The target is a PIN domain nuclease from a Thermoprotei archaeon.

Target sequence: MFLIDANIILEVLLEQERYKECEEFLEKVRRGEIEASISRFSLYSIELIMIRYGKIGELKLFLTLLSTFRGLTVITTLPIDDVHVLEVMRKFNLDFDDAINYYIVKKYKMKGIISFDKHFDKTDIKRVEPVDVL

Starting minibinder sequence: MSYPERFKEIVGGDPSEHFEEAFDILFNEVKDNYERKGYYEVTDEEIGDSVFLAILALYEKVKERLKARGDPNPSPDDVMKEALEELKKLLGLQ

In silico complex, binder last:
Amino acid sequence: MFLIDANIILEVLLEQERYKECEEFLEKVRRGEIEASISRFSLYSIELIMIRYGKIGELKLFLTLLSTFRGLTVITTLPIDDVHVLEVMRKFNLDFDDAINYYIVKKYKMKGIISFDKHFDKTDIKRVEPVDVL
Amino acid sequence: MSYPERFKEIVGGDPSEHFEEAFDILFNEVKDNYERKGYYEVTDEEIGDSVFLAILALYEKVKERLKARGDPNPSPDDVMKEALEELKKLLGLQ
Repeated sequence: MFLIDANIILEVLLEQERYKECEEFLEKVRRGEIEASISRFSLYSIELIMIRYGKIGELKLFLTLLSTFRGLTVITTLPIDDVHVLEVMRKFNLDFDDAINYYIVKKYKMKGIISFDKHFDKTDIKRVEPVDVL
Repeated sequence: MSYPERFKEIVGGDPSEHFEEAFDILFNEVKDNYERKGYYEVTDEEIGDSVFLAILALYEKVKERLKARGDPNPSPDDVMKEALEELKKLLGLQ
């Protein structure tokens, strides 16, 4: 099981350069061919970004489609988890959202993170990109 | 008022059976997934309301796309037909 970083989903929603590989990956998660997770924090971040861009209709459709994803689990941290997240930030010089993702990967013993953010490469978790798991 | 009647009122015309097909497909996909995951506290009305809003959002996006392609006043039936086809692709049914 891999953790999905928000940038994979934003690549599709904002039609960025690499959106096609992200779509293929997310389709496999939707069908349950790939088991993956996303943090609730990453999902809120996506929601706030789409709202700021004024893309409310697209967000409504996306959240409803996400509700059909058979292979997706949404993970929420507790306050005691976030104490450890703060230490991750210090140890690896990660921002808060990256540190949450690192912590979740370690806590749930996941295979790694699917992300375009190379900041994870300085950590002991595995970073892959959508093409690596298609 | 039923979801088809509400949709017809909002879009200002008859989207025909395409709305009902889109609604049934998306509703069942959400409901089946939530039941598999044990989310039994989510009601059919909550799912239906979300599905209705998602289809309306898709409808409006398709309508603007048809206008950009040179149809300044696409019929609700034409818009909903294309929206249904797009929904099927998004759900991997085509």

All structures and binding changes here come from computed predictions of each variant's interface, not from measurements.

## Mutant 1: K61I

The swap K61I, in the binder's third helix, is expected to help. The lysine makes no lasting contact with the target, whereas isoleucine rests against target E58. Glutamate has a hydrocarbon stem beneath its charge, which a compact nonpolar side chain may fit better than a flexible lysine does. This mutant becomes the parent sequence, the best design so far and the base for further swaps.

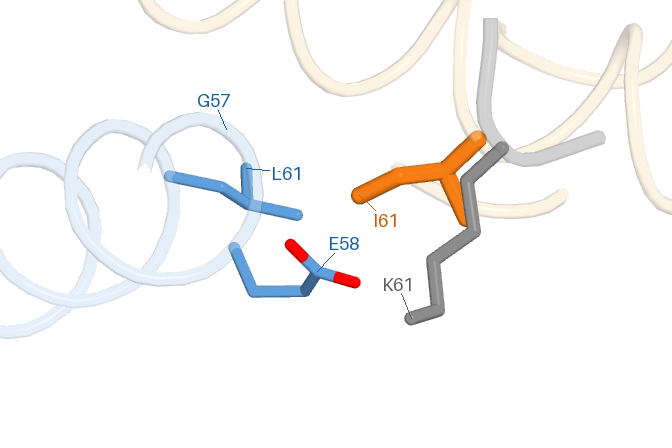
K61I near target G57, E58 and L61, with the old side chain in gray, the new one in orange and target residues in blue. Throughout, dashed lines are the polar contacts of just the one model drawn; the text follows the consensus of the predictions, so the two can differ.

## Mutant 2: L26F and L90Y

With L26F in helix 2 and L90Y in helix 4, predicted binding is stronger. Binder L26 touches only target T64, while the larger phenylalanine also reaches L65 and T68. Binder Y90 lies against target L65, as the leucine does. Broader coverage of the target helix is a plausible cause, though neither swap can be credited alone. Both join K61I in the parent sequence.

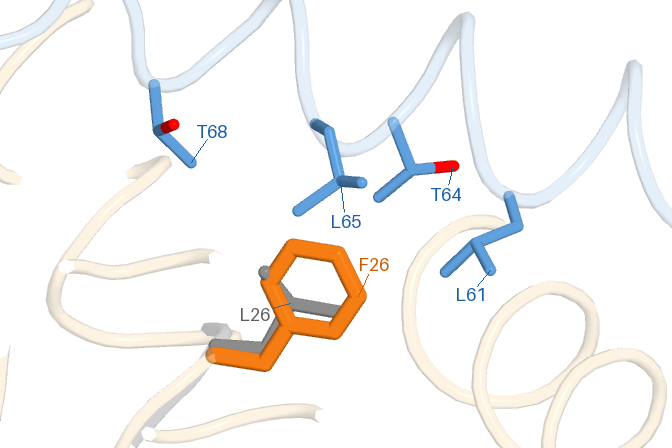
L26F beside target L61, T64, L65 and T68.

## Mutant 3: N33K

N33K, in helix 2, makes predicted binding much weaker. The asparagine hydrogen-bonds to the backbone of target S67 and F69. Lysine instead bonds to the backbone of F69 and L72, while binder K37 loses those same bonds and its contact with target R70. The longer side chain appears to displace its neighbor. The parent sequence keeps N33.

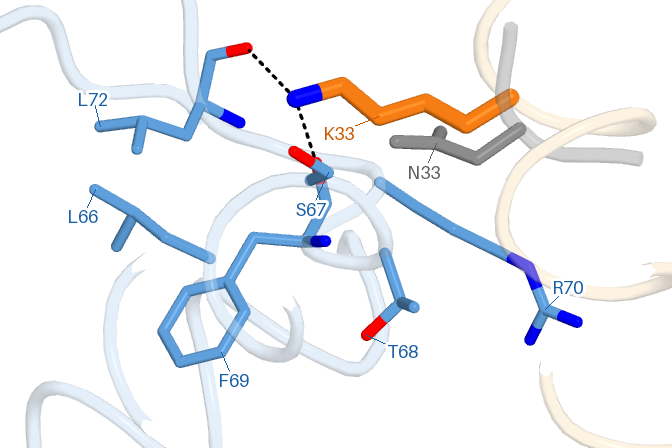
N33K among target S67, T68, F69, R70 and L72.

## Mutant 4: V30E

V30E, also in helix 2, is expected to hurt badly. The valine sits against target S67, and the mutant cannot be placed reliably on the target, so its contacts are unknown. The cost of burying a charge in a snug site is one possible explanation. Valine stays.

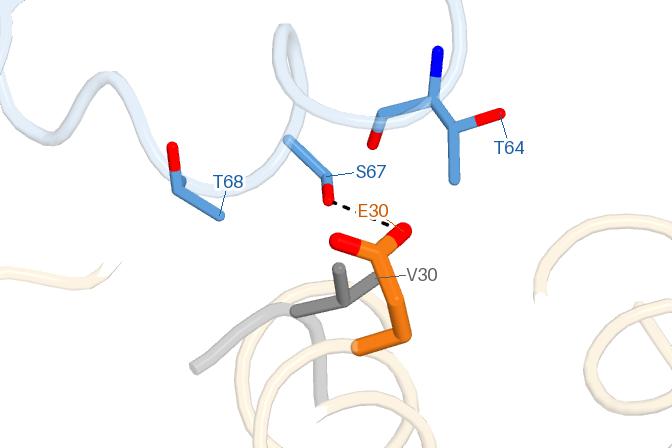
V30E with target T64, S67 and T68.

## Mutant 5: F26L and S50Y

Predicted binding is far weaker when the reversal F26L accompanies S50Y in helix 3. Leucine retains target T64 but gives up L65 and T68, while binder position 50 only grazes T64 with either side chain. The loss fits a useful role for the F26 ring, although the bulky tyrosine may carry its own cost. Neither swap is kept.

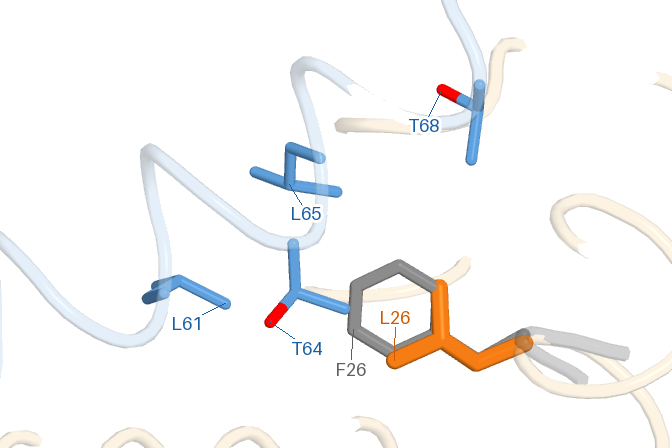
F26L beside target L61, T64, L65 and T68.

## Mutant 6: K37S and V51T

Together, K37S in helix 2 and V51T in helix 3 are expected to hurt greatly. Binder K37 lies along target R70 and hydrogen-bonds to the backbone of F69 and L72; the short serine holds none of these contacts. Position 51 just brushes target T64 before and after. Losing the lysine is the more visible cause, but the pair leaves the question open. The parent sequence is unchanged.

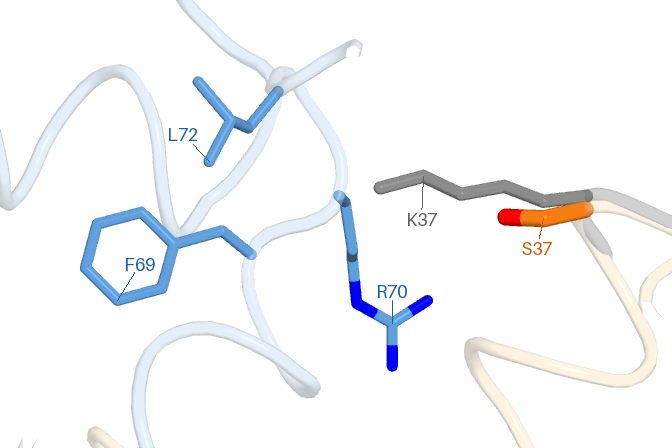
K37S near target F69, R70 and L72.

## Mutant 7: S16L

S16L leaves predicted binding about the same. The position lies in a binder loop, where neither serine nor leucine settles against the target, so the added nonpolar surface presumably has nothing to engage. The swap is not carried forward.

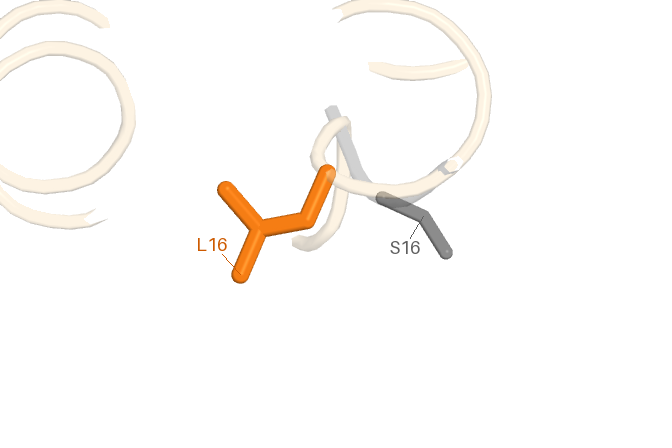
S16L, with no target residue close enough to be drawn.

## Mutant 8: R36Q and V51H

Combining R36Q in helix 2 with V51H in helix 3 gives much weaker predicted binding. Glutamine removes a positive charge beside target R70 and scarcely touches that residue, which gains a salt bridge to binder E29 and a contact with binder N33. Histidine presses on target T64, which the valine only skims. Nearby, binder A54 loses target L61 and binder A57 meets target K60, suggesting that helix 3 shifts. Both swaps are dropped.

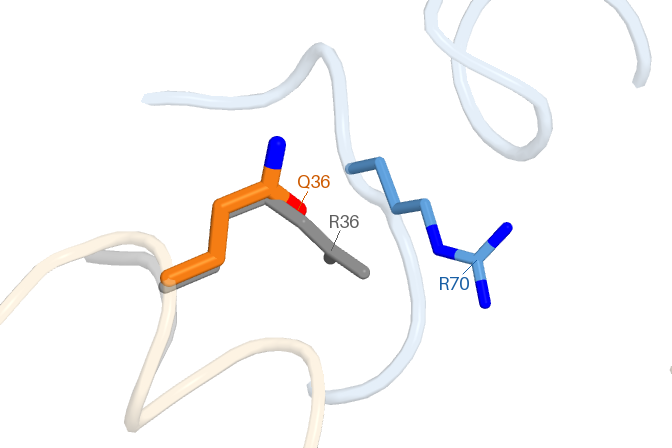
R36Q next to target R70.

## Mutant 9: Y34R and L91W

Y34R in helix 2 and L91W in helix 4 are jointly expected to hurt a great deal. Binder Y34 both touches and hydrogen-bonds to target S67, whereas arginine finds no stable partner. Tryptophan keeps the leucine's contact with target T68 and adds L65, but the backbone hydrogen bond to target R30 disappears, even as binder Y90 comes against that arginine. Either loss could matter, and the parent sequence stands.

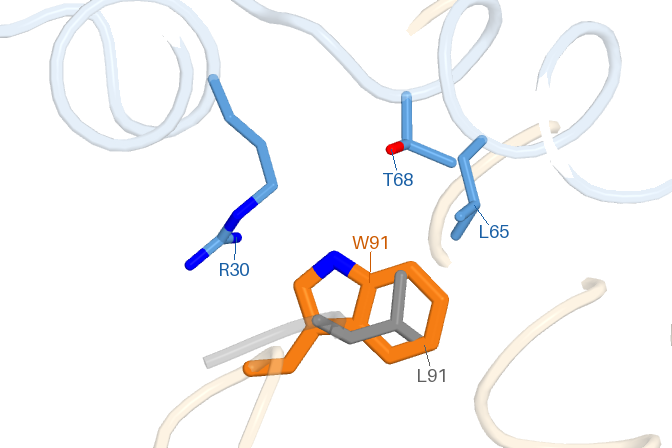
L91W with target R30, L65 and T68.

## Mutant 10: R36Q

On its own, R36Q makes little difference to predicted binding. Glutamine hydrogen-bonds to target R70 in place of a like-charge pairing, and binder E29 again forms a salt bridge with R70. These attractive-looking contacts bring no evident gain, and R36 stays. The comparison does point to V51H as the damaging swap in mutant 8, perhaps because histidine is too bulky beside target T64.

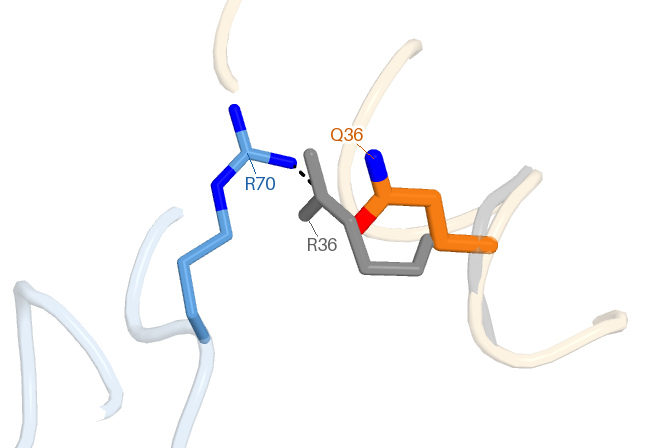
R36Q alongside target R70.

## Mutant 11: K37I and S50N

Predicted binding becomes far weaker with K37I and S50N. Isoleucine has no side-chain hydrogen-bond donor and loses the lysine's hold on target F69, R70 and L72. Position 50 remains at the fringe of target T64. New contacts from binder N33 and R36 to target R70 do not compensate. Suspicion again falls on the missing lysine, though the swap is not isolated, and neither change is retained.

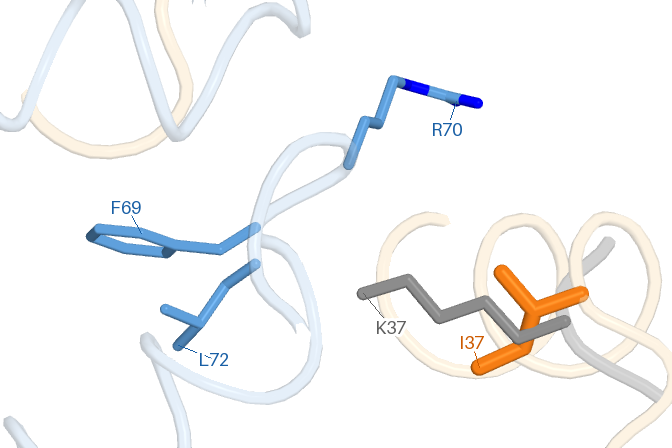
K37I near target F69, R70 and L72.

## Mutant 12: R36F and L91N

The pair R36F and L91N is expected to hurt severely. Phenylalanine leans on target R70 much as the arginine does. Asparagine, however, loses both the leucine's packing against target T68 and its backbone hydrogen bond to target R30. A nonpolar side chain may be needed to seat this end of helix 4, making L91N the likelier cause. The parent sequence takes neither swap.

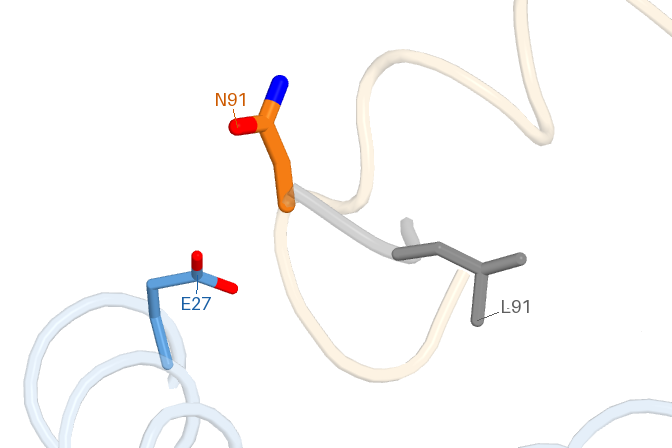
L91N near target E27, with the old binder laid onto the new pose.

## Mutant 13: K37E and I61V

With K37E and I61V, predicted binding is much weaker. In the parent sequence, K37 bonds to the target loop and I61 touches target E58; the mutant's placement is too uncertain to show what replaces these contacts. Glutamate cannot donate hydrogen bonds to backbone carbonyls as lysine can, which may explain the result, although the shorter valine could contribute. Both are set aside.

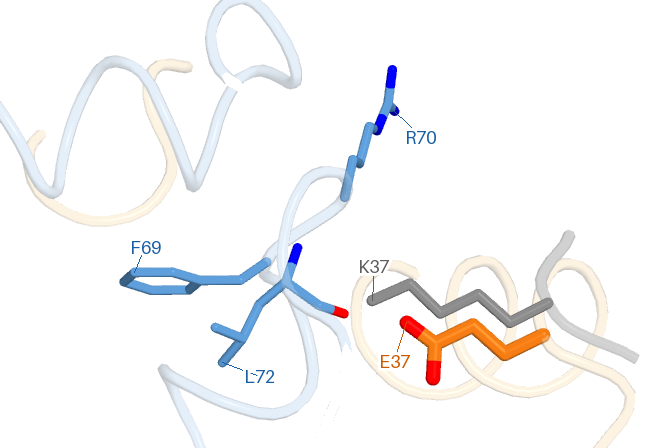
K37E with target F69, R70 and L72.

## Mutant 14: L58W

L58W, in helix 3, is expected to hurt substantially. Either side chain lies against target L61, but with tryptophan, binder A57 gains target K60 and binder L91 loses target T68. The large ring may nudge the binder into a poorer overall fit without finding a new partner itself. Leucine is retained.

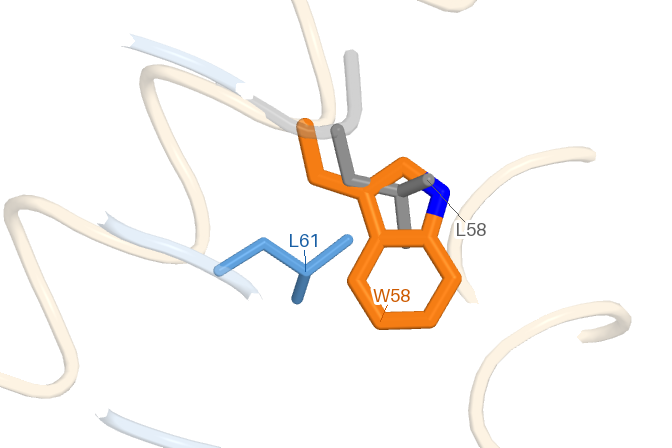
L58W beside target L61.

## Mutant 15: K37Y

K37Y yields far weaker predicted binding. Tyrosine still lies along target R70 and hydrogen-bonds to its backbone, but the lysine's bonds to target F69 and L72 are gone. This lone swap ties the loss to position 37 and suggests that a bond elsewhere on the loop is no substitute. The parent sequence keeps K37.

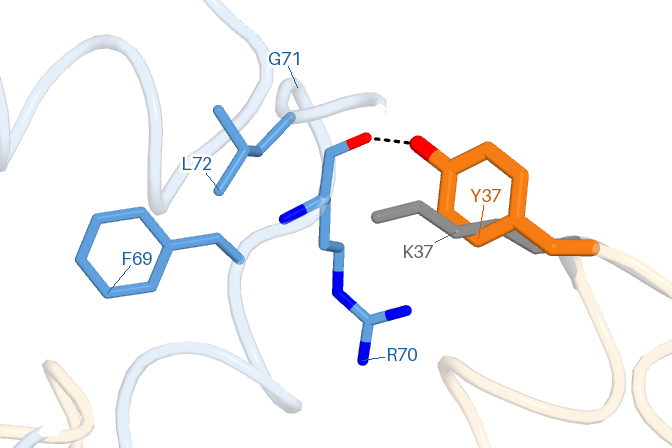
K37Y along target F69, R70, G71 and L72.

## Mutant 16: R36Y

Predicted binding is essentially unchanged by R36Y. Tyrosine preserves the contact with target R70 while removing the like charge, so that repulsion seems to cost little. Tolerance of a ring here also strengthens the case against L91N in mutant 12. The swap is not adopted.

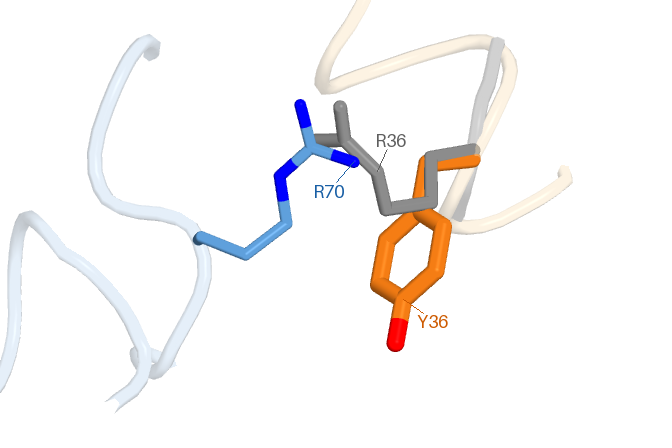
R36Y next to target R70.

## Mutant 17: K37W

K37W is expected to hurt heavily. Tryptophan maintains contact with target R70 but lacks the lysine's hydrogen bonds to the backbone of F69 and L72. As with tyrosine, aromatic packing apparently cannot replace an amino group at the end of a long, slender chain. The lysine stays.

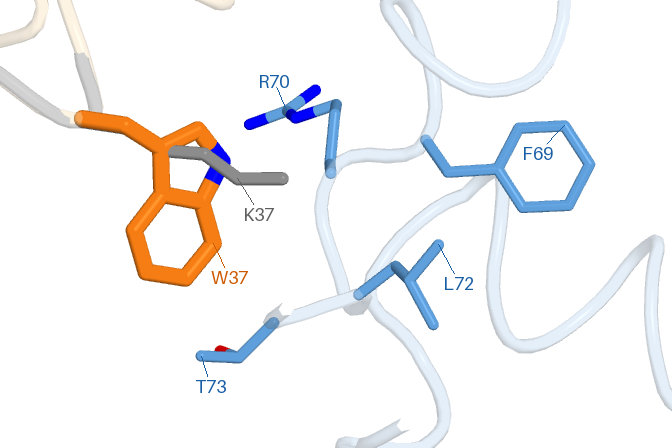
K37W along target F69, R70, L72 and T73.

## What the target wants

The best design overall is mutant 2, carrying L26F, K61I and L90Y. Its predicted binding is much stronger than that of the starting design, and its interface is modelled with confidence.

Final sequence: MSYPERFKEIVGGDPSEHFEEAFDIFFNEVKDNYERKGYYEVTDEEIGDSVFLAILALYEIVKERLKARGDPNPSPDDVMKEALEELKKYLGLQ

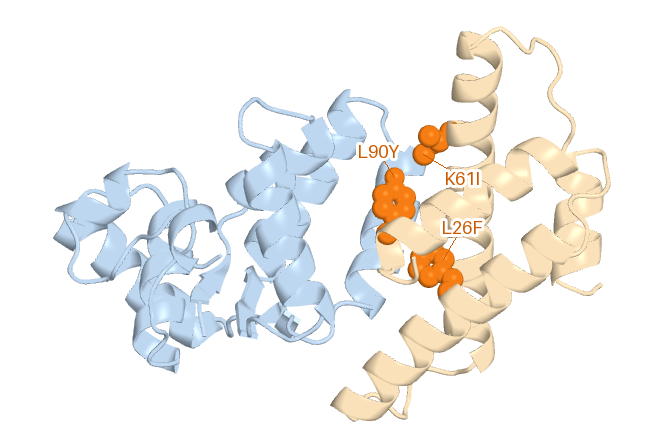
The whole final complex, with the target in pale blue, the binder in pale orange and the side chains changed by L26F, K61I and L90Y as orange spheres.

The predictions favor precise hydrogen bonding from binder helix 2 to the target's backbone, with asparagine at 33 reaching S67 and F69, and lysine at 37 reaching F69 and L72. Every mutant that replaces either residue fares far worse. Binder V30 and Y34 complete this patch around target S67.

Along the adjoining target helix, the predictions favor well-sized, largely nonpolar side chains. Binder F26 spans target T64, L65 and T68, binder A54 and L58 meet target L61, and binder I61 covers target E58. From helix 4, Y90 and L91 rest on target L65 and T68, respectively. The benefit of F26 and Y90 is established only as a pair.

The changes to avoid are a negative charge at binder position 30, a large ring at 58 and, less directly shown, histidine at 51 or a small polar residue at 91. Position 36 accepts glutamine or tyrosine, and loop position 16 accepts leucine, with little predicted gain or loss.